# Side-chain replacements in a nanobody against a bacterial NIPSNAP protein

The target was a bacterial NIPSNAP family protein, or possibly one domain of it.

Target sequence: MTAMSERIFELRTYVTNPGKLAALHRRFREHTLGLFERHGMEVVGFFTPTEGPDAERTLIYLLAFPDRATADQAWQNFRTDPDWIKAKDESEVDGPLMERIESQFLDPTDYSPVR

Starting nanobody, numbered sequentially along the chain: QVQLVESGGGLVQAGGSLRLSCAASGITISIFDMAWYRQDPGKQRALVARISSRGIIFYDDSVKGRFTISRDNAKNTVHLQMNSLKPEDTAVYYCNAQDALTDKFYWGQGTQVTVSS

A model of the two together, with the target as the first chain:
Amino acid sequence: MTAMSERIFELRTYVTNPGKLAALHRRFREHTLGLFERHGMEVVGFFTPTEGPDAERTLIYLLAFPDRATADQAWQNFRTDPDWIKAKDESEVDGPLMERIESQFLDPTDYSPVR
Amino acid sequence: QVQLVESGGGLVQAGGSLRLSCAASGITISIFDMAWYRQDPGKQRALVARISSRGIIFYDDSVKGRFTISRDNAKNTVHLQMNSLKPEDTAVYYCNAQDALTDKFYWGQGTQVTVSS
Repeated sequence: MTAMSERIFELRTYVTNPGKLAALHRRFREHTLGLFERHGMEVVGFFTPTEGPDAERTLIYLLAFPDRATADQAWQNFRTDPDWIKAKDESEVDGPLMERIESQFLDPTDYSPVR
Repeated sequence: QVQLVESGGGLVQAGGSLRLSCAASGITISIFDMAWYRQDPGKQRALVARISSRGIIFYDDSVKGRFTISRDNAKNTVHLQMNSLKPEDTAVYYCNAQDALTDKFYWGQGTQVTVSS
């Protein structure tokens, strides 16, 4: 087995303000997915918890990047994209969506089927 | 290294006005969502007003029409104009800066607002 490239992953957990998860899902469907593709940000998956105190307000997703510098640059490009800025502002006319965002960068283990 | 310093709080009679100011250093607020929160004794901090990096404003229903949030990116400051103050507005008020894409939350030390009858 040859390591042609070593990817890193970023696990992101979005916890919305009460009643805002549907609006967050809509922003992802209508805007965020396309913006991730535009900026070369590979999505591994999107998930919601099946249980727990914040399950009804939580979106979890995993991104893959070639390395940390690429991840940092992709997020900077995403942050300044006029289409992202417009989508965020439109989604928040009735108040902020997010209560909390968590982010953790990860190296895959040698036994991980996702590498 | 990041500091948010609130000022402008104090004691005021009901019906009066105060202007809170928040001066930021160590960050450039132009890319941050800025907000004012309040904290009552024994309670969690509650959002009062928020202004996005692009100027989209949100107010809690209890302050709509009485409070105005504004930002001055050139001076790196945020303000809360508080008019028609009520005793129920008595609280510690905190300035907050939040990055829209990360969990970076910065808080000031708070300024006391006390509204007497």

All structures and binding outcomes described here were predicted by computer, and none was measured.

## CDR2 and its neighbors

The first variant, F58Q+A100Y, was inferior to the starting nanobody by the score. In the binder, Phe58 of CDR2 had rested on the target's Asp94–Gly95–Pro96 loop, and Ala100 of CDR3 against target Lys88. The variant could not be placed reliably. Losing a flat ring or crowding the lysine might each have been responsible.

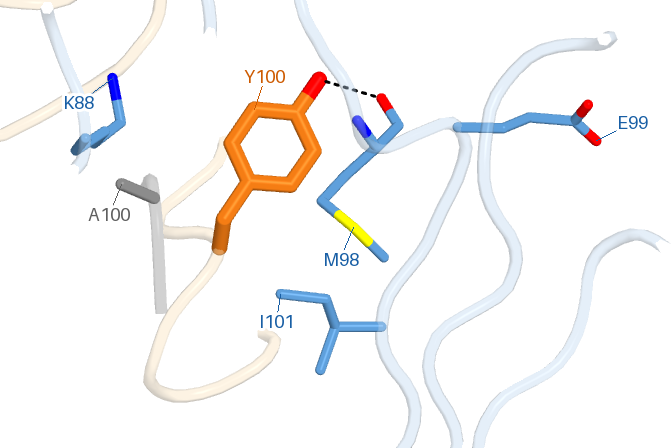
A100Y near target Lys88, Met98, Glu99 and Ile101, with the old side chain gray, the new one orange and target residues blue. Throughout, dashed lines are the polar contacts of just the one model drawn; only those that persist from model to model count as bonds in the text.

With S52G+F58L, the modelled interaction got weaker, and the binding geometry was uncertain. Binder Ser52 had only grazed target Lys88 and Asp89. Glycine may have loosened CDR2, or branched leucine may have covered the target loop less well than phenylalanine.

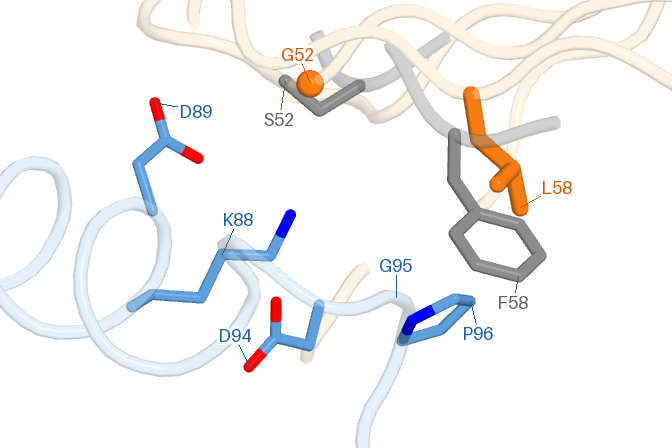
S52G+F58L with target Lys88, Asp89, Asp94, Gly95 and Pro96.

F32L, in CDR1, was disfavored by the calculation and gave no dependable arrangement of the two proteins. Binder Phe32 had made no lasting contact with the target, so the contacts did not explain this result.

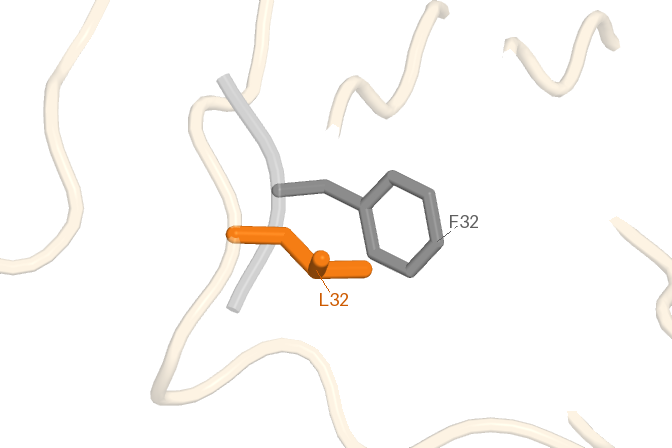
F32L, with no target residue near enough to be drawn.

The modelled interface deteriorated with I56K+F58Y. Binder Ile56 had lain against target Asp89, and lysine could in principle have paired with that acid, while tyrosine preserved the ring at binder position 58. No credible complex emerged, however, and the two effects could not be separated.

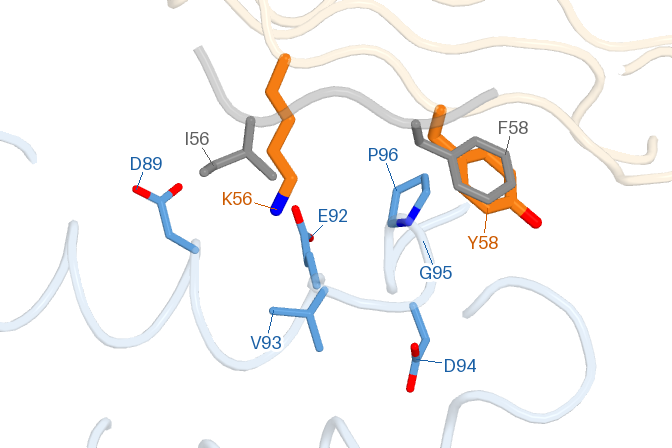
I56K+F58Y beside target Asp89 and the stretch from Glu92 to Pro96.

The single replacement I56R was predicted to destabilize the complex, again leaving the nanobody's position unresolved. A nearby target acid was thus no guarantee that a basic residue would help. Compact isoleucine probably fitted against target Asp89 better than a long, flexible side chain.

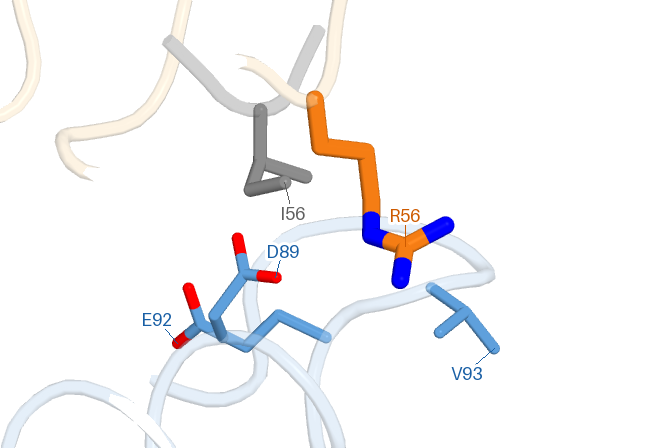
I56R near target Asp89, Glu92 and Val93.

## The face opposite target Lys88 and Glu92

R50E made the modelled interaction much stronger, and this variant became the parent sequence. Binder Arg50, in CDR2, had formed a salt bridge with target Glu92 while lying close to the like charge of target Lys88. Glutamate removed both the bridge and that repulsion, but sat near the negative Glu92 itself. Contact with target Pro96 persisted, and binder Phe105 gained contact with target Met98. Relief near the lysine and the added packing may have contributed, although this exchange of charges did not clearly account for so large a gain.

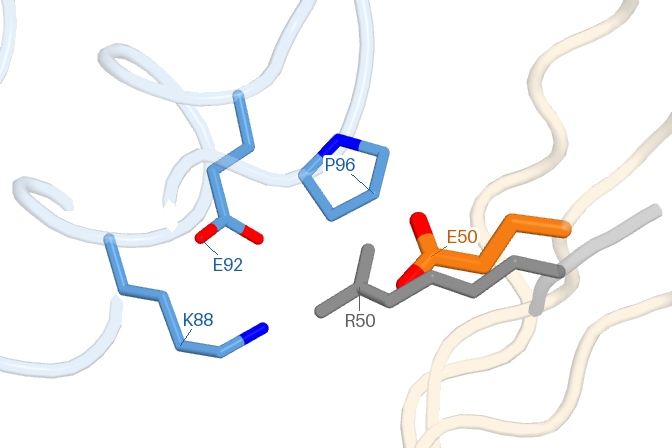
R50E among target Lys88, Glu92 and Pro96.

D33S was far inferior to the new parent sequence by the score, with no trustworthy binding mode. Binder Asp33, in CDR1, had formed a salt bridge with target Lys88 despite the proximity of target Glu92. Neutral serine could not supply that pairing, which suggested that the attraction mattered more than the repulsion.

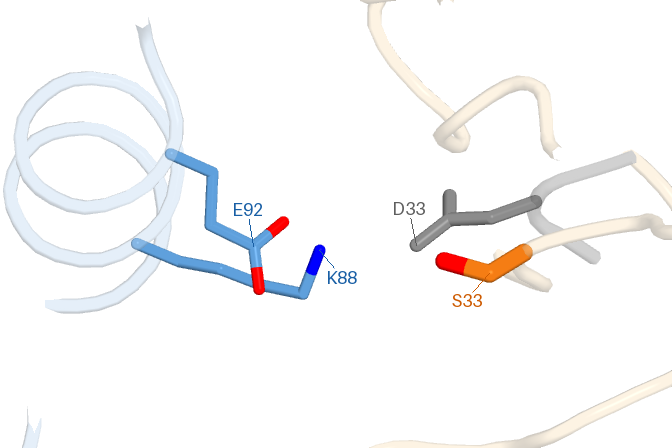
D33S facing target Lys88 and Glu92.

## CDR3 and the adjoining CDR2 surface

F58Y+Q98F was favored by the calculation and was carried forward with Glu50. Binder Tyr58 lay on target Asp94 and Gly95, as phenylalanine had in the parent sequence. In CDR3, Gln98 had touched target Met98 and hydrogen-bonded to its backbone, whereas Phe98 packed against target Ile101, a nonpolar partner suited to a ring.

The nanobody also shifted. Binder Asp103 gained salt bridges with target Arg12 and Arg79, along with contact with target Ile101. Three interactions disappeared: the salt bridge from binder Asp99 to target Arg79, the packing of binder Ala100 on target Lys88, and the backbone hydrogen bond from binder Leu101 to target Arg12. The rearranged CDR3 contacts plausibly outweighed these losses, but neither replacement was tested alone.

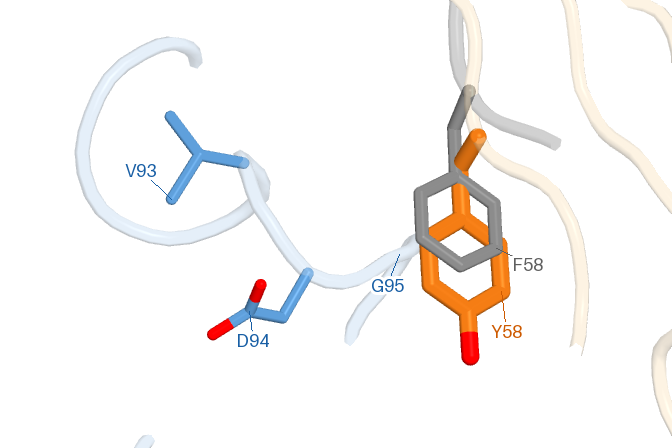
F58Y against target Val93, Asp94 and Gly95.

The modelled interface improved again with E50R+A100P, which became the parent sequence. Binder Glu50 had by then retained only its contact with target Pro96. Arginine kept this, lay along target Glu92 and restored the salt bridge to it, at the price of again approaching target Lys88. Binder Pro100, like alanine, just brushed target Arg79 and Lys88, though it may have stiffened CDR3. Either replacement could have supplied the gain, and the preferred charge at binder position 50 may have depended on how the nanobody sat.

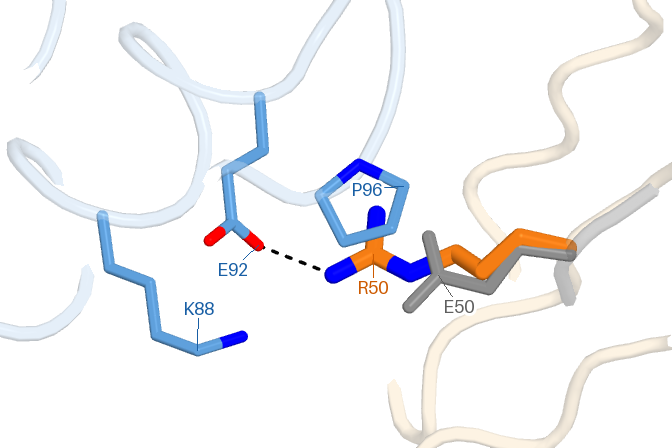
E50R with target Lys88, Glu92 and Pro96.

D103R+F105L was predicted to destabilize the complex severely, and no convincing placement was found. Binder Asp103 had paired with target Arg12 and Arg79, while binder Phe105 had covered the target segment from Met98 to Ile101. A positive charge facing two arginines and a smaller packing surface were both plausible causes.

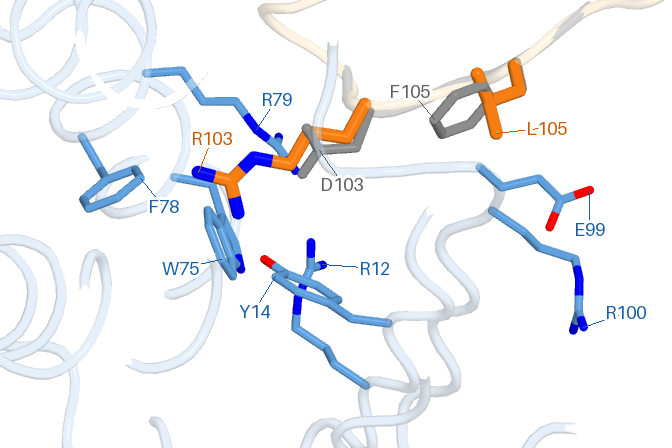
D103R+F105L laid onto the parent sequence's pose, near target Arg12, Arg79, Glu99 and Arg100.

For R54K+L101Q, the modelled interaction got weaker. In CDR2, Lys54 preserved the salt bridge that Arg54 had made with target Asp89 but lost contact with target Ile85. In CDR3, Gln101 made a backbone hydrogen bond to target Arg79 in place of leucine's packing there. Binder Phe98 also came away from target Ile101. The polar contacts apparently did not compensate for the lost packing.

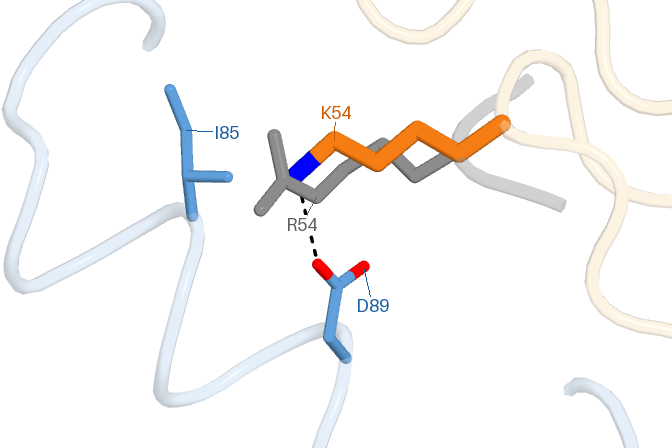
R54K beside target Ile85 and Asp89.

## Contacts along the target helices and the Asp94–Pro96 loop

The calculation strongly disfavored D33Y+P100L, whose docking remained doubtful. Tyrosine removed the binder's charge partner for target Lys88, and leucine added bulk where binder Pro100 had lightly touched target Arg79 and Lys88. The missing acid was a likely cause, given D33S, although leucine could have contributed.

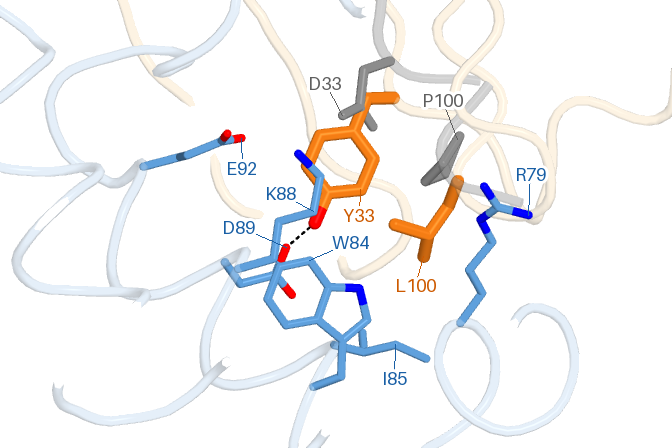
D33Y+P100L near target Arg79, Trp84, Lys88 and Glu92.

Y58N+L101V caused the modelled interface to deteriorate sharply. Binder Asn58 still touched target Gly95 and hydrogen-bonded to the backbone of target Val93, but lost tyrosine's contact with target Asp94. Binder Val101 traded leucine's packing on target Arg79 for a backbone hydrogen bond, and binder Arg50 gained a hydrogen bond to the backbone of target Glu92. These extra bonds seemingly could not replace the surface covered by the larger side chains.

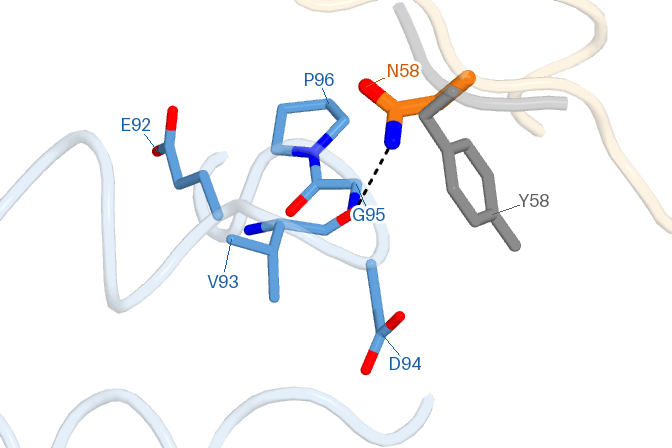
Y58N along the target segment from Glu92 to Pro96.

Even the conservative D33E was inferior by the score. Like aspartate, binder Glu33 formed a salt bridge with target Lys88 and lay near target Glu92. The contacts revealed no cause, though the extra methylene may have fitted less comfortably.

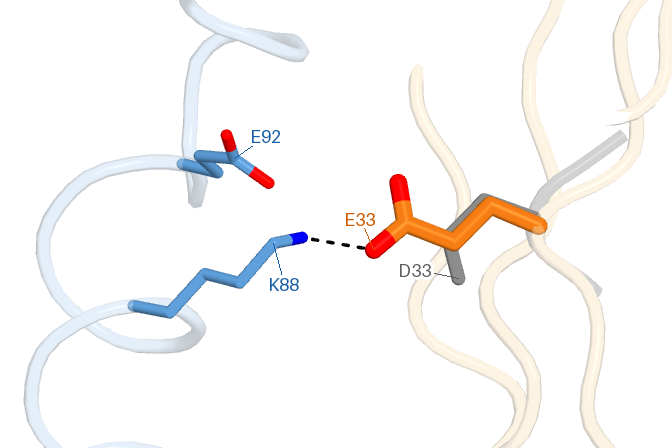
D33E near target Lys88 and Glu92.

R50K weakened the modelled interaction greatly. Binder Lys50 kept the salt bridge with target Glu92, the contact with target Pro96 and the unfavorable proximity to target Lys88. It lost arginine's packing along Glu92, and binder Leu101 lost contact with target Arg79. Since glutamate had served well in an earlier background, the result suggested that fit mattered at binder position 50 and that positive charge alone was insufficient.

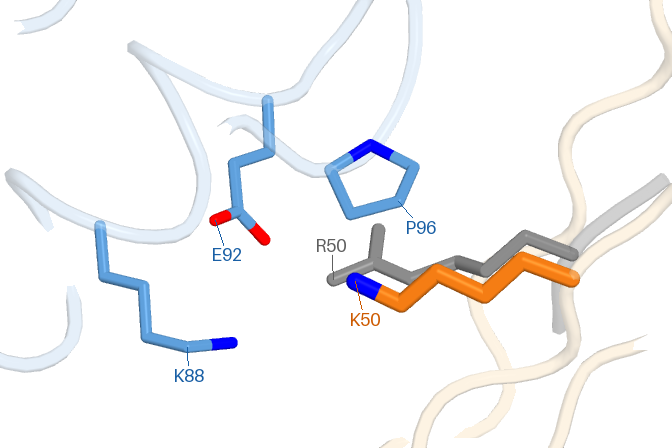
R50K amid target Lys88, Glu92 and Pro96.

D33P+P100D was predicted to be strongly destabilizing and yielded no well-defined complex. Proline at binder position 33 eliminated the charge that had paired with target Lys88 and may have distorted CDR1. The acid introduced at binder position 100, previously within slight reach of target Arg79 and Lys88, did not make up for it.

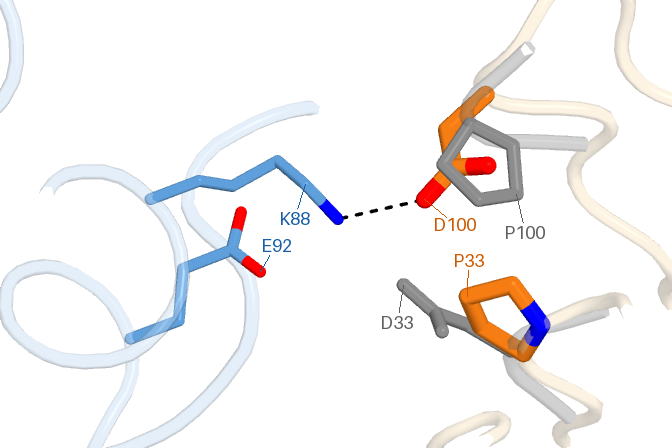
D33P+P100D with target Lys88 and Glu92.

Y58R+L101V was heavily disfavored by the calculation, and its orientation on the target was unclear. It removed the binder's ring from target Asp94 and Gly95 and shortened the binder side chain that had rested on target Arg79. Lost packing was again a reasonable explanation, but both replacements remained suspects.

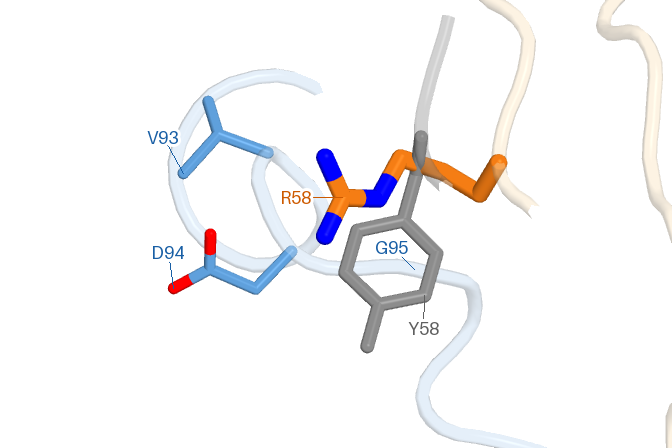
Y58R near target Val93, Asp94 and Gly95.

## The interface as a whole

The best design was the parent sequence obtained with E50R+A100P. With Arg50 restored, it differed from the start by F58Y+Q98F+A100P. It was far superior to the starting nanobody by the score, and its interface was predicted with confidence.

Final sequence: QVQLVESGGGLVQAGGSLRLSCAASGITISIFDMAWYRQDPGKQRALVARISSRGIIYYDDSVKGRFTISRDNAKNTVHLQMNSLKPEDTAVYYCNAFDPLTDKFYWGQGTQVTVSS

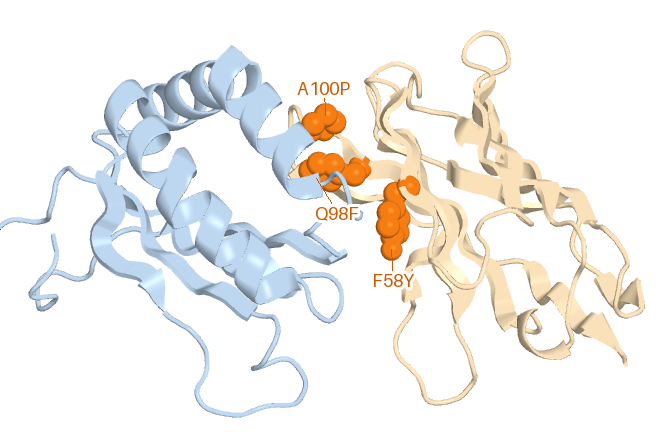
The final complex, with the target pale blue, the binder pale orange and side chains that differ from the start as orange spheres.

Against this target, the predictions favored a binder with precisely placed charges. Binder Asp33 paired with target Lys88, and binder Asp103 with target Arg12 and Arg79. Binder Arg50 and Arg54 met target Glu92 and Asp89, respectively, while also providing packing. Position 50 depended on context, since glutamate had been preferred there before the nanobody shifted.

Around these charges, the predictions favored aromatic and aliphatic side chains, although much of the evidence came from paired replacements. Binder Tyr58 covered target Asp94 and Gly95, Phe98 met target Ile101, and Phe105 lay across the target's Met98–Ile101 segment. Binder Ile56 rested on target Asp89 and Leu101 on target Arg79, with compact Pro100 at the edge of contact. In the binder framework, Leu47 touched target Pro96, while Tyr37 and Gln44 hydrogen-bonded to target Asn17 and Asp54, respectively, but none of these positions was varied.

The predictions argued against removing or lengthening the acid at binder position 33, placing a base at 56, and substituting lysine for Arg50 or leucine for Phe32. They also disfavored the variants that gave up the ring at 58, replaced Leu101, or reversed the charge at 103 while shrinking Phe105. Throughout, retaining a salt bridge or adding hydrogen bonds did not rescue a modelled interface that had lost packing.